# Reshaping an antibody Fv against a plant Transmembrane 9 protein

The site posed a mixed chemical problem: exposed hydrophobic side chains lay among charges of both signs, on a surface made mostly of loops and strands. An antibody had to cover the greasy parts without stranding the polar ones away from water.

The target was a Transmembrane 9 superfamily member from Pentapetalae: MREPQMCNIMCRVILDKKIAKEIKRKIDDDYRVNMILDNLPLVVPVRRMDQESSFLYQHGYLVGLKGIYAGSKDEKYFINNHLAFTVKYHKDLQTDSARIVGFEVKPFSVKHEYEGTWNDKTRLTTCDPHAKRTVTNSESPQEVEDKKEIIFTYDVEFETVT

The starting Fv was: VH: QVQLVQSGAEVKKTGSSVKVSCKASGYLINFTEIHWVRQAPGQALEWMGHFDPKIGDIKYNDKFKGRVTLTVDRSMSTAYMELSSLRSEDTAMYYCKTGGGDLQYWGQGTMVTVSS VL: DIVMTQSPDSLAVSLGERATINCKSSQSLYKSLIKSSKLTWYQQKPGQPPKLLIYWASNRASGVPDRFSGSGSGTDFTLTISSLQAEDVAVYYCQNDKTLPLTFGQGTKVEIK

Predicted starting complex, target first:
Amino acid sequence: MREPQMCNIMCRVILDKKIAKEIKRKIDDDYRVNMILDNLPLVVPVRRMDQESSFLYQHGYLVGLKGIYAGSKDEKYFINNHLAFTVKYHKDLQTDSARIVGFEVKPFSVKHEYEGTWNDKTRLTTCDPHAKRTVTNSESPQEVEDKKEIIFTYDVEFETVT
Amino acid sequence: QVQLVQSGAEVKKTGSSVKVSCKASGYLINFTEIHWVRQAPGQALEWMGHFDPKIGDIKYNDKFKGRVTLTVDRSMSTAYMELSSLRSEDTAMYYCKTGGGDLQYWGQGTMVTVSS
Amino acid sequence: DIVMTQSPDSLAVSLGERATINCKSSQSLYKSLIKSSKLTWYQQKPGQPPKLLIYWASNRASGVPDRFSGSGSGTDFTLTISSLQAEDVAVYYCQNDKTLPLTFGQGTKVEIK
Repeated sequence: MREPQMCNIMCRVILDKKIAKEIKRKIDDDYRVNMILDNLPLVVPVRRMDQESSFLYQHGYLVGLKGIYAGSKDEKYFINNHLAFTVKYHKDLQTDSARIVGFEVKPFSVKHEYEGTWNDKTRLTTCDPHAKRTVTNSESPQEVEDKKEIIFTYDVEFETVT
Repeated sequence: QVQLVQSGAEVKKTGSSVKVSCKASGYLINFTEIHWVRQAPGQALEWMGHFDPKIGDIKYNDKFKGRVTLTVDRSMSTAYMELSSLRSEDTAMYYCKTGGGDLQYWGQGTMVTVSS
Repeated sequence: DIVMTQSPDSLAVSLGERATINCKSSQSLYKSLIKSSKLTWYQQKPGQPPKLLIYWASNRASGVPDRFSGSGSGTDFTLTISSLQAEDVAVYYCQNDKTLPLTFGQGTKVEIK
């Protein structure tokens, strides 16, 4: 049985001006991040139709988005730094074996917070499995600018498909 | 500070449509799910659907059978809920809210009254 | 659809006494990712939108007084107000936050005896 994981910290990056500019360029280009799990491409499920419509799937997730704050004239750039993964599997009732049949993601932008000085044991206040808190929406998305600290996190959960 | 401000009360005839707006402060509308929930007088809350503008995900409660249309105008930081073919039982307070979990923000509500 | 059933429909409690509200779901709300149930409690006062009290069955939302606590898992849940205050007069709702469509209990009105 695969075990779900909540709020794994993947890495921490402090942007410089050059890297921030490059990320902004990729956001302007609608760059999508692709991943492969067990020969399955990463997809984002999108429901375009009401009622009985099937899901539409987009390959990869957008690395970021541009946004305008209400009353502001300046666009700002935000990075999708939290990934909620869903791994779908089919369980064969006869053999009790399982095959991975889907690899899906829901991206989020979140300005992570923590107390004290960063180290390899730091716990985030914005995403902490011990406090039973994960990213479900964002009060404050992660801006892309020079000197910004970006912490990448992910959840993994597993879902059976008949 | 995050705030959801909804449009004013509406009085509508049966068979018409209503479009309720929900303006978000800050960057919230661009990066979180917006849910629509209604409450008929003296009744429990009823979920109508949600829109996640990050990925374009829209989901509706089948109870409304295609009468609900959810949209987001990112440049105006505003979500919209349109309910068509209005019936008297659609008389309710309509709320927008952010998604579930530990932080939730609710609009103040928009009263929609449907009469013949 | 997950049916949420609250009991009692109304409750009169003396100031300072304990109020207990029960909620049952027709299907389990447990999520292994969070090792908890996706059950939410709201407080609603007249003329106001609902206010978040408890998320994931037992976690108090920010700014919610310690007298409010949630318990239970799976299909059976309880909201407890340990010492009822005058400002706690409201209708309380439980919500399935696990499976679409999101569904709410019918509400429990709490009054001062």

Every structure and binding outcome described here was computed, not measured. Numbering is sequential along each chain; antibody residues are marked heavy or light, and unmarked ones belong to the target.

## Mutant 1

With heavy G26M, Y27L, N30K and D57E, the target was predicted to be held far more weakly than by the starting Fv, the first incumbent. No reliable pose emerged. Heavy Y27 had lain against G67, I68, Y69, K76, F78 and P141, whereas the other three were peripheral, but no single substitution could be blamed.

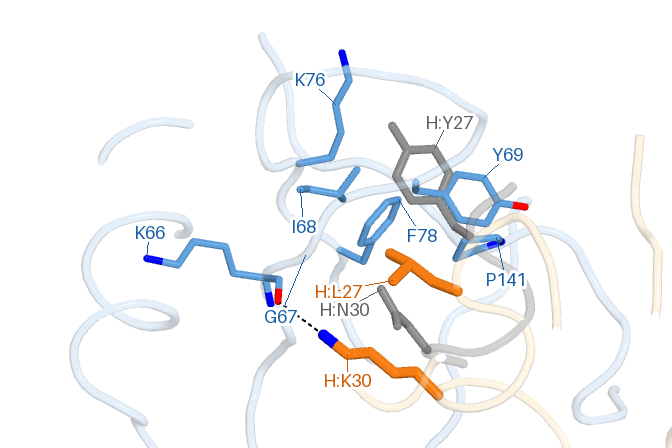
Heavy Y27L and N30K near target G67, Y69 and F78, with old side chains gray, new ones orange and target residues blue. The close-ups each come from a single predicted structure, whose polar contacts are dashed; the discussion ignores those that don't recur across predictions.

## Mutant 2

Modelled binding for heavy L103V and Y105W was about level with the incumbent, which stayed. The tryptophan still rested on E139 but lacked the tyrosine's hydrogen bond, and backbone bonds to N137 and T136 also went. These bonds apparently contributed little overall.

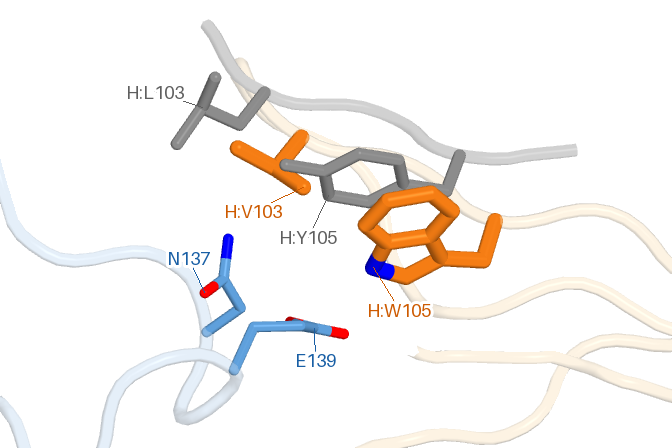
Heavy L103V and Y105W with target N137 and E139.

## Mutant 3

Under heavy L103I and light Y55F, predicted affinity held roughly steady, and neither was kept. The bonds to N137 and T136 again disappeared, perhaps offset by heavy L28 meeting G67 and the light K35 backbone bonding to K132.

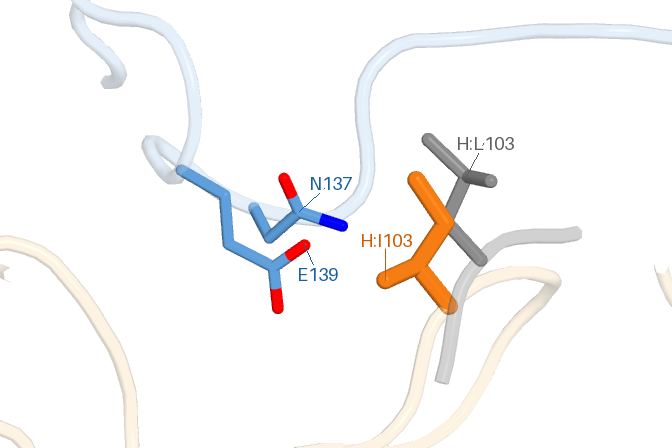
Heavy L103I beside target N137 and E139.

## Mutant 4

Adopting heavy G100R with light L33N, Y55H and N59E was expected to weaken binding greatly. The complex could not be modelled confidently. Arginine may have crowded the spot where glycine's backbone had bonded to T136, and asparagine may have poorly replaced leucine against P4 and M6.

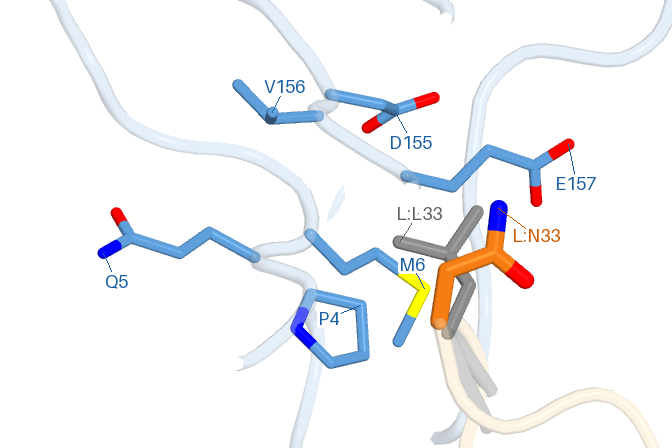
Light L33N, laid onto the incumbent's pose, near target P4, M6 and E157.

## Mutant 5

For heavy T32M, E33D and K54R with light L33F, computed binding fell below the incumbent's. Heavy D33, a methylene shorter than glutamate, lost the K106 salt bridge, while light F33 kept M6 but left P4 and Q5. Heavy R54 traded L65 for a bond to the T136 backbone, seemingly too little compensation.

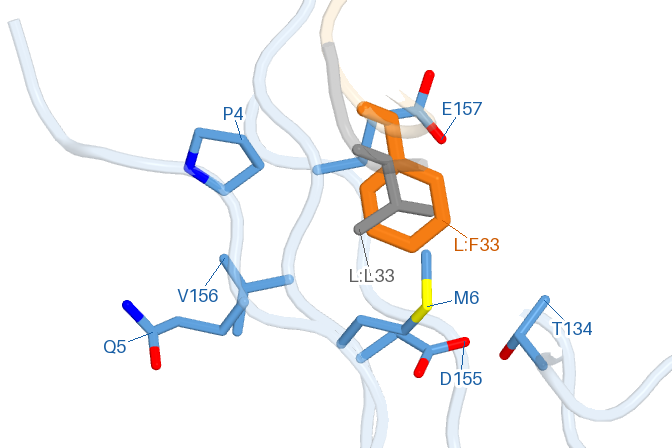
Light L33F among target P4, M6, D155 and E157.

## Mutant 6

Under heavy Y27D, F31L, I58L and Y105I, predicted affinity dropped steeply. No dependable pose remained. Three aromatic rings had gone together, two from around F78 and P141 and one from E139, plausibly removing too much packing surface.

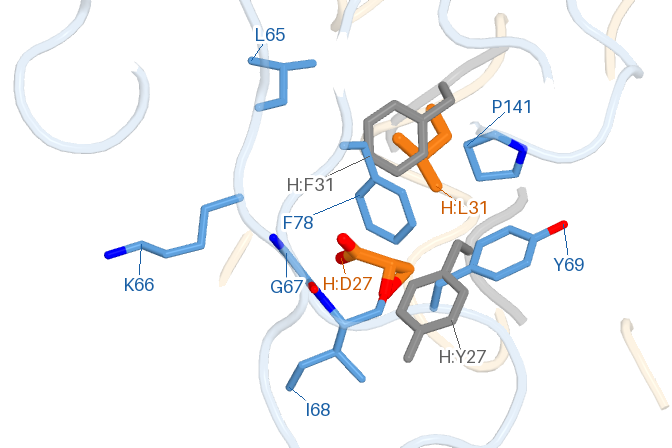
Heavy Y27D and F31L with target L65, F78 and P141.

## Mutant 7

With heavy N30G, I55Y, I58V and D102T, the expected grip was far weaker. The pose was uncertain, but threonine could not reproduce heavy D102's salt bridge to R133, and tyrosine may have been too bulky for the isoleucine's place against V44 and P107.

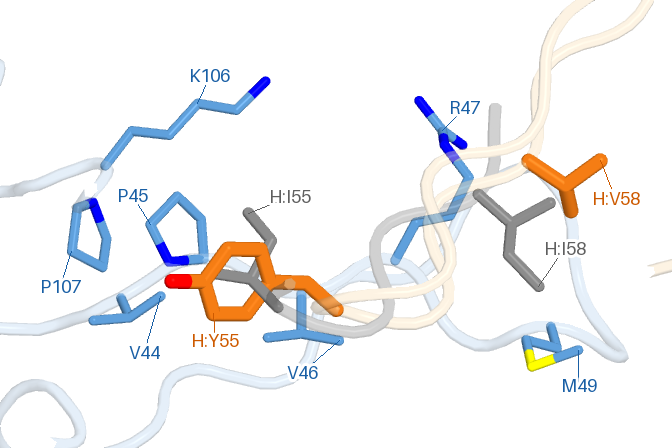
Heavy I55Y and I58V near target V44, R47 and P107.

## Mutant 8

Predicted binding for heavy K54Q and K59A showed a large gain, making this the incumbent. Glutamine kept the L65 contact and added a hydrogen bond to N80. Alanine settled against R47, where lysine had made no lasting contact, and heavy D57 formed a salt bridge with that arginine. Removing two positive charges near R47 and K106 probably helped, though the substitutions were not separated.

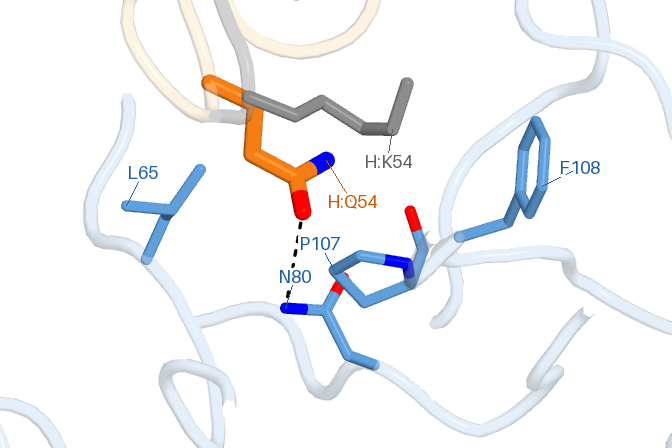
Heavy K54Q with target L65, N80 and F108.

## Mutant 9

Under heavy E33D and I55Y with light L33F and S36A, computed affinity went far down. There was no trustworthy pose to inspect. The K106 salt bridge and the packing at V44 and M6 may all have suffered.

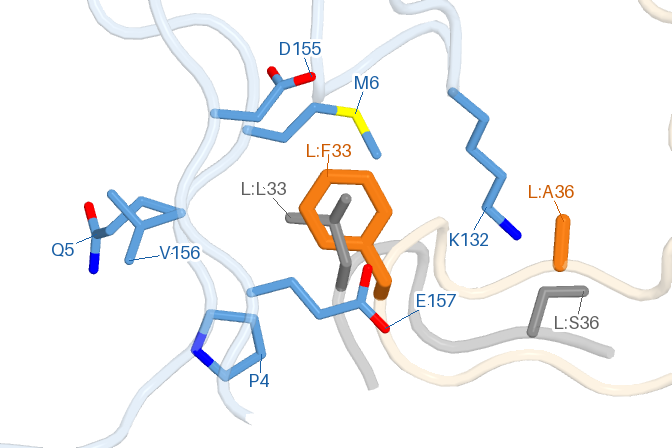
Light L33F and S36A near target M6, K132 and E157.

## Mutant 10

With heavy I55H and light L100W, the target was predicted to be held more weakly. Histidine bonded to the P107 backbone but left V44, and heavy E33 and D52 both lost their bridges to K106. A replacement bridge from heavy D57 apparently fell short, and the tryptophan found no stable partner.

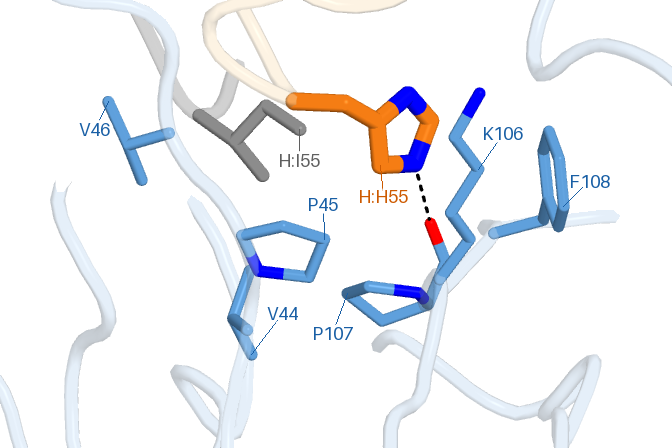
Heavy I55H beside target V44, K106 and P107.

## Mutant 11

Modelled binding for heavy Y27F, G56Y and D57E with light N59H showed a large loss. Heavy F27 came away from the patch around Y69, and light H59 from K132. Heavy E57 kept its charge yet lost the salt bridge and hydrogen bond to R47, suggesting that the loop's geometry mattered.

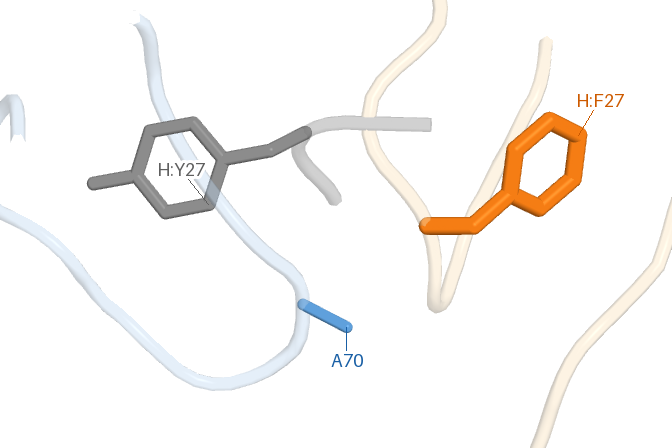
Heavy Y27F and target A70, with the old binder laid onto the new pose.

## Mutant 12

Under heavy D102F and light S36R, predicted affinity fell sharply. Phenylalanine still lay against R133 but could not pair with its charge, and the new arginine sat close to K132. Both changes probably ill suited this basic loop.

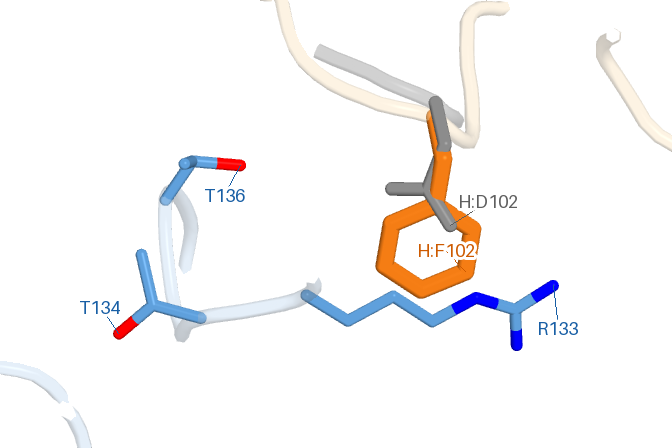
Heavy D102F with target R133, T134 and T136.

## Mutant 13

With heavy Y27I, N30Q and T98K plus light T99I, the target was predicted to be held more tightly, and all four were carried forward. Heavy Q30, longer than asparagine, reached the K66 backbone, while light Y55 bonded to that of K132. Heavy I27 gave up the tyrosine's contacts, but heavy L28 covered much of that patch. Heavy K98 lost a bond to S138, and light I99 stayed clear. The new hydrogen bonds may explain the gain.

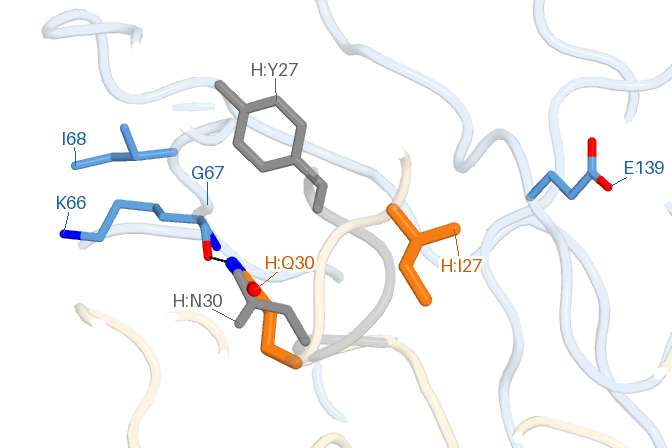
Heavy Y27I and N30Q near target K66, G67 and I68, with the old binder laid onto the new pose.

## Mutant 14

For heavy L28M, F31D and L103N with light L100Y, computed binding lay far below the incumbent's. Heavy F31 had covered L65, F78, S109 and P141; aspartate merely grazed S138 and P141. Although heavy M28 moved onto that patch, replacing a ring with a charge was probably costly. Heavy N103 also lost the packing against E139.

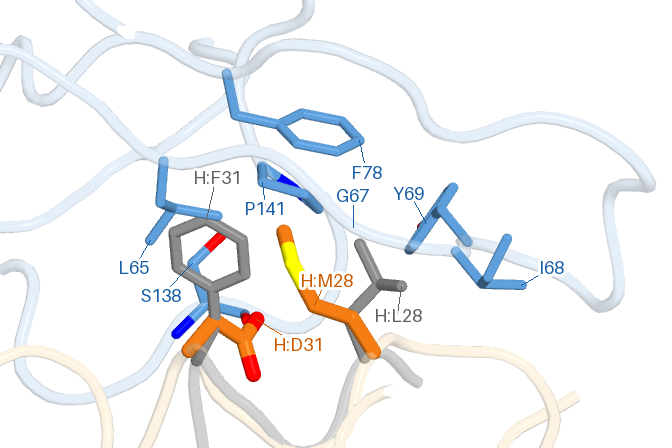
Heavy L28M and F31D with target L65, F78 and P141.

## Mutant 15

Under heavy Q54Y, G56N and D102T with light K31S, modelled affinity plunged. Tyrosine preserved the L65 and N80 contacts, so the likelier cause was the loss of salt bridges: heavy D102 to R133, light K31 to E157 and, indirectly, heavy E33 to K106.

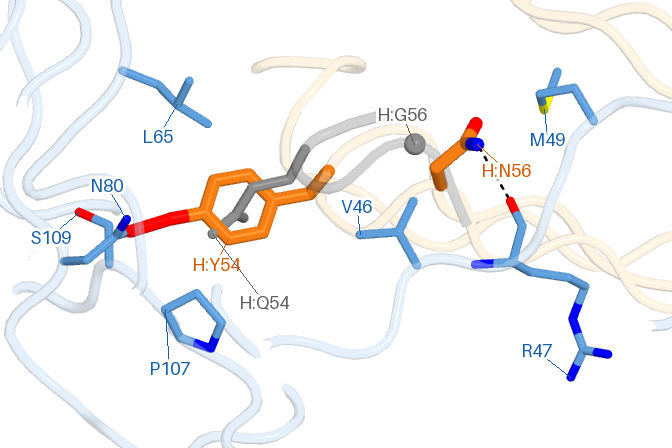
Heavy Q54Y and G56N near target V46, L65 and N80.

## Mutant 16

Adopting heavy I55K and Y105G was expected to loosen binding. Lysine, like histidine earlier, exchanged hydrophobic packing at V44 for a bond to the P107 backbone, and both K106 bridges again vanished, as did the R133 bridge. Glycine abandoned E139, which paired with heavy K98 instead.

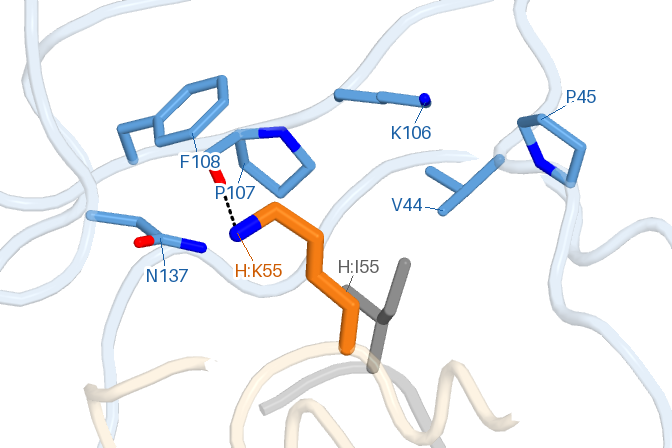
Heavy I55K beside target V44, K106 and P107.

## Mutant 17

Predicted binding for heavy I58A and light W56F was weaker than the incumbent's. The smaller ring kept K132 but no longer reached T134. Heavy A58 lost a main-chain hydrogen bond to R47, perhaps through a loop shift, and heavy E33 lost its bridge to K106.

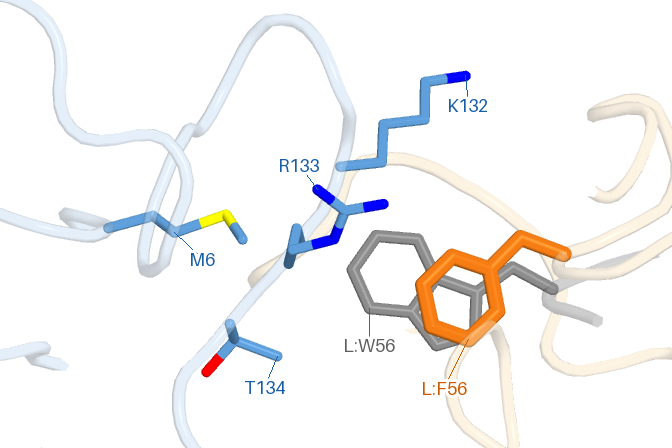
Light W56F with target K132, R133 and T134.

## The final design and what the target wants

The best design was mutant 13, predicted to bind far better than the start. It carried heavy Y27I, N30Q, K54Q, K59A and T98K with light T99I.

Its sequence was: VH: QVQLVQSGAEVKKTGSSVKVSCKASGILIQFTEIHWVRQAPGQALEWMGHFDPQIGDIAYNDKFKGRVTLTVDRSMSTAYMELSSLRSEDTAMYYCKKGGGDLQYWGQGTMVTVSS VL: DIVMTQSPDSLAVSLGERATINCKSSQSLYKSLIKSSKLTWYQQKPGQPPKLLIYWASNRASGVPDRFSGSGSGTDFTLTISSLQAEDVAVYYCQNDKILPLTFGQGTKVEIK

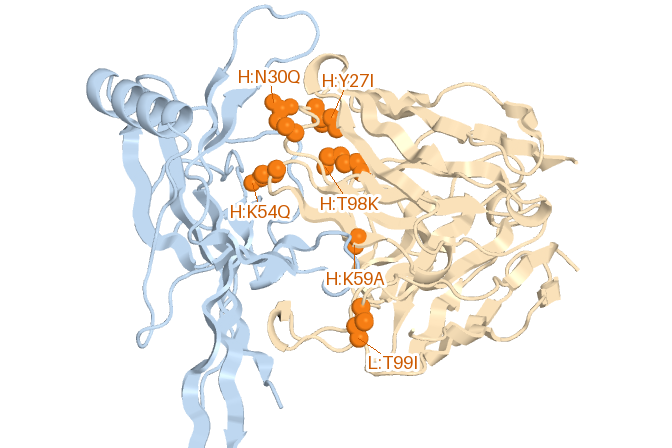
The final complex, with the target pale blue, the binder pale orange and side chains changed from the start as orange spheres.

The predictions favored hydrophobic cover from heavy L28 and the ring of heavy F31 around F78, heavy I55 against V44 and P107, light L33 against P4 and M6, and light W56 across K132 and T134. Around these they favored complementary charges: heavy E33 and D52 at K106, heavy D102 at R133, and light K31 at E157. Neutral hydrogen bonders suited heavy positions 30 and 54, as did a small side chain at heavy 59, while the tyrosine at heavy 27 proved dispensable in the final setting.

The models argued against a charge at heavy 31, polar or bulky residues at heavy 55, shortening heavy E33, removing the acid at heavy 102, and adding positive charge beside K132. Because every mutant combined substitutions, each of these preferences remains an inference.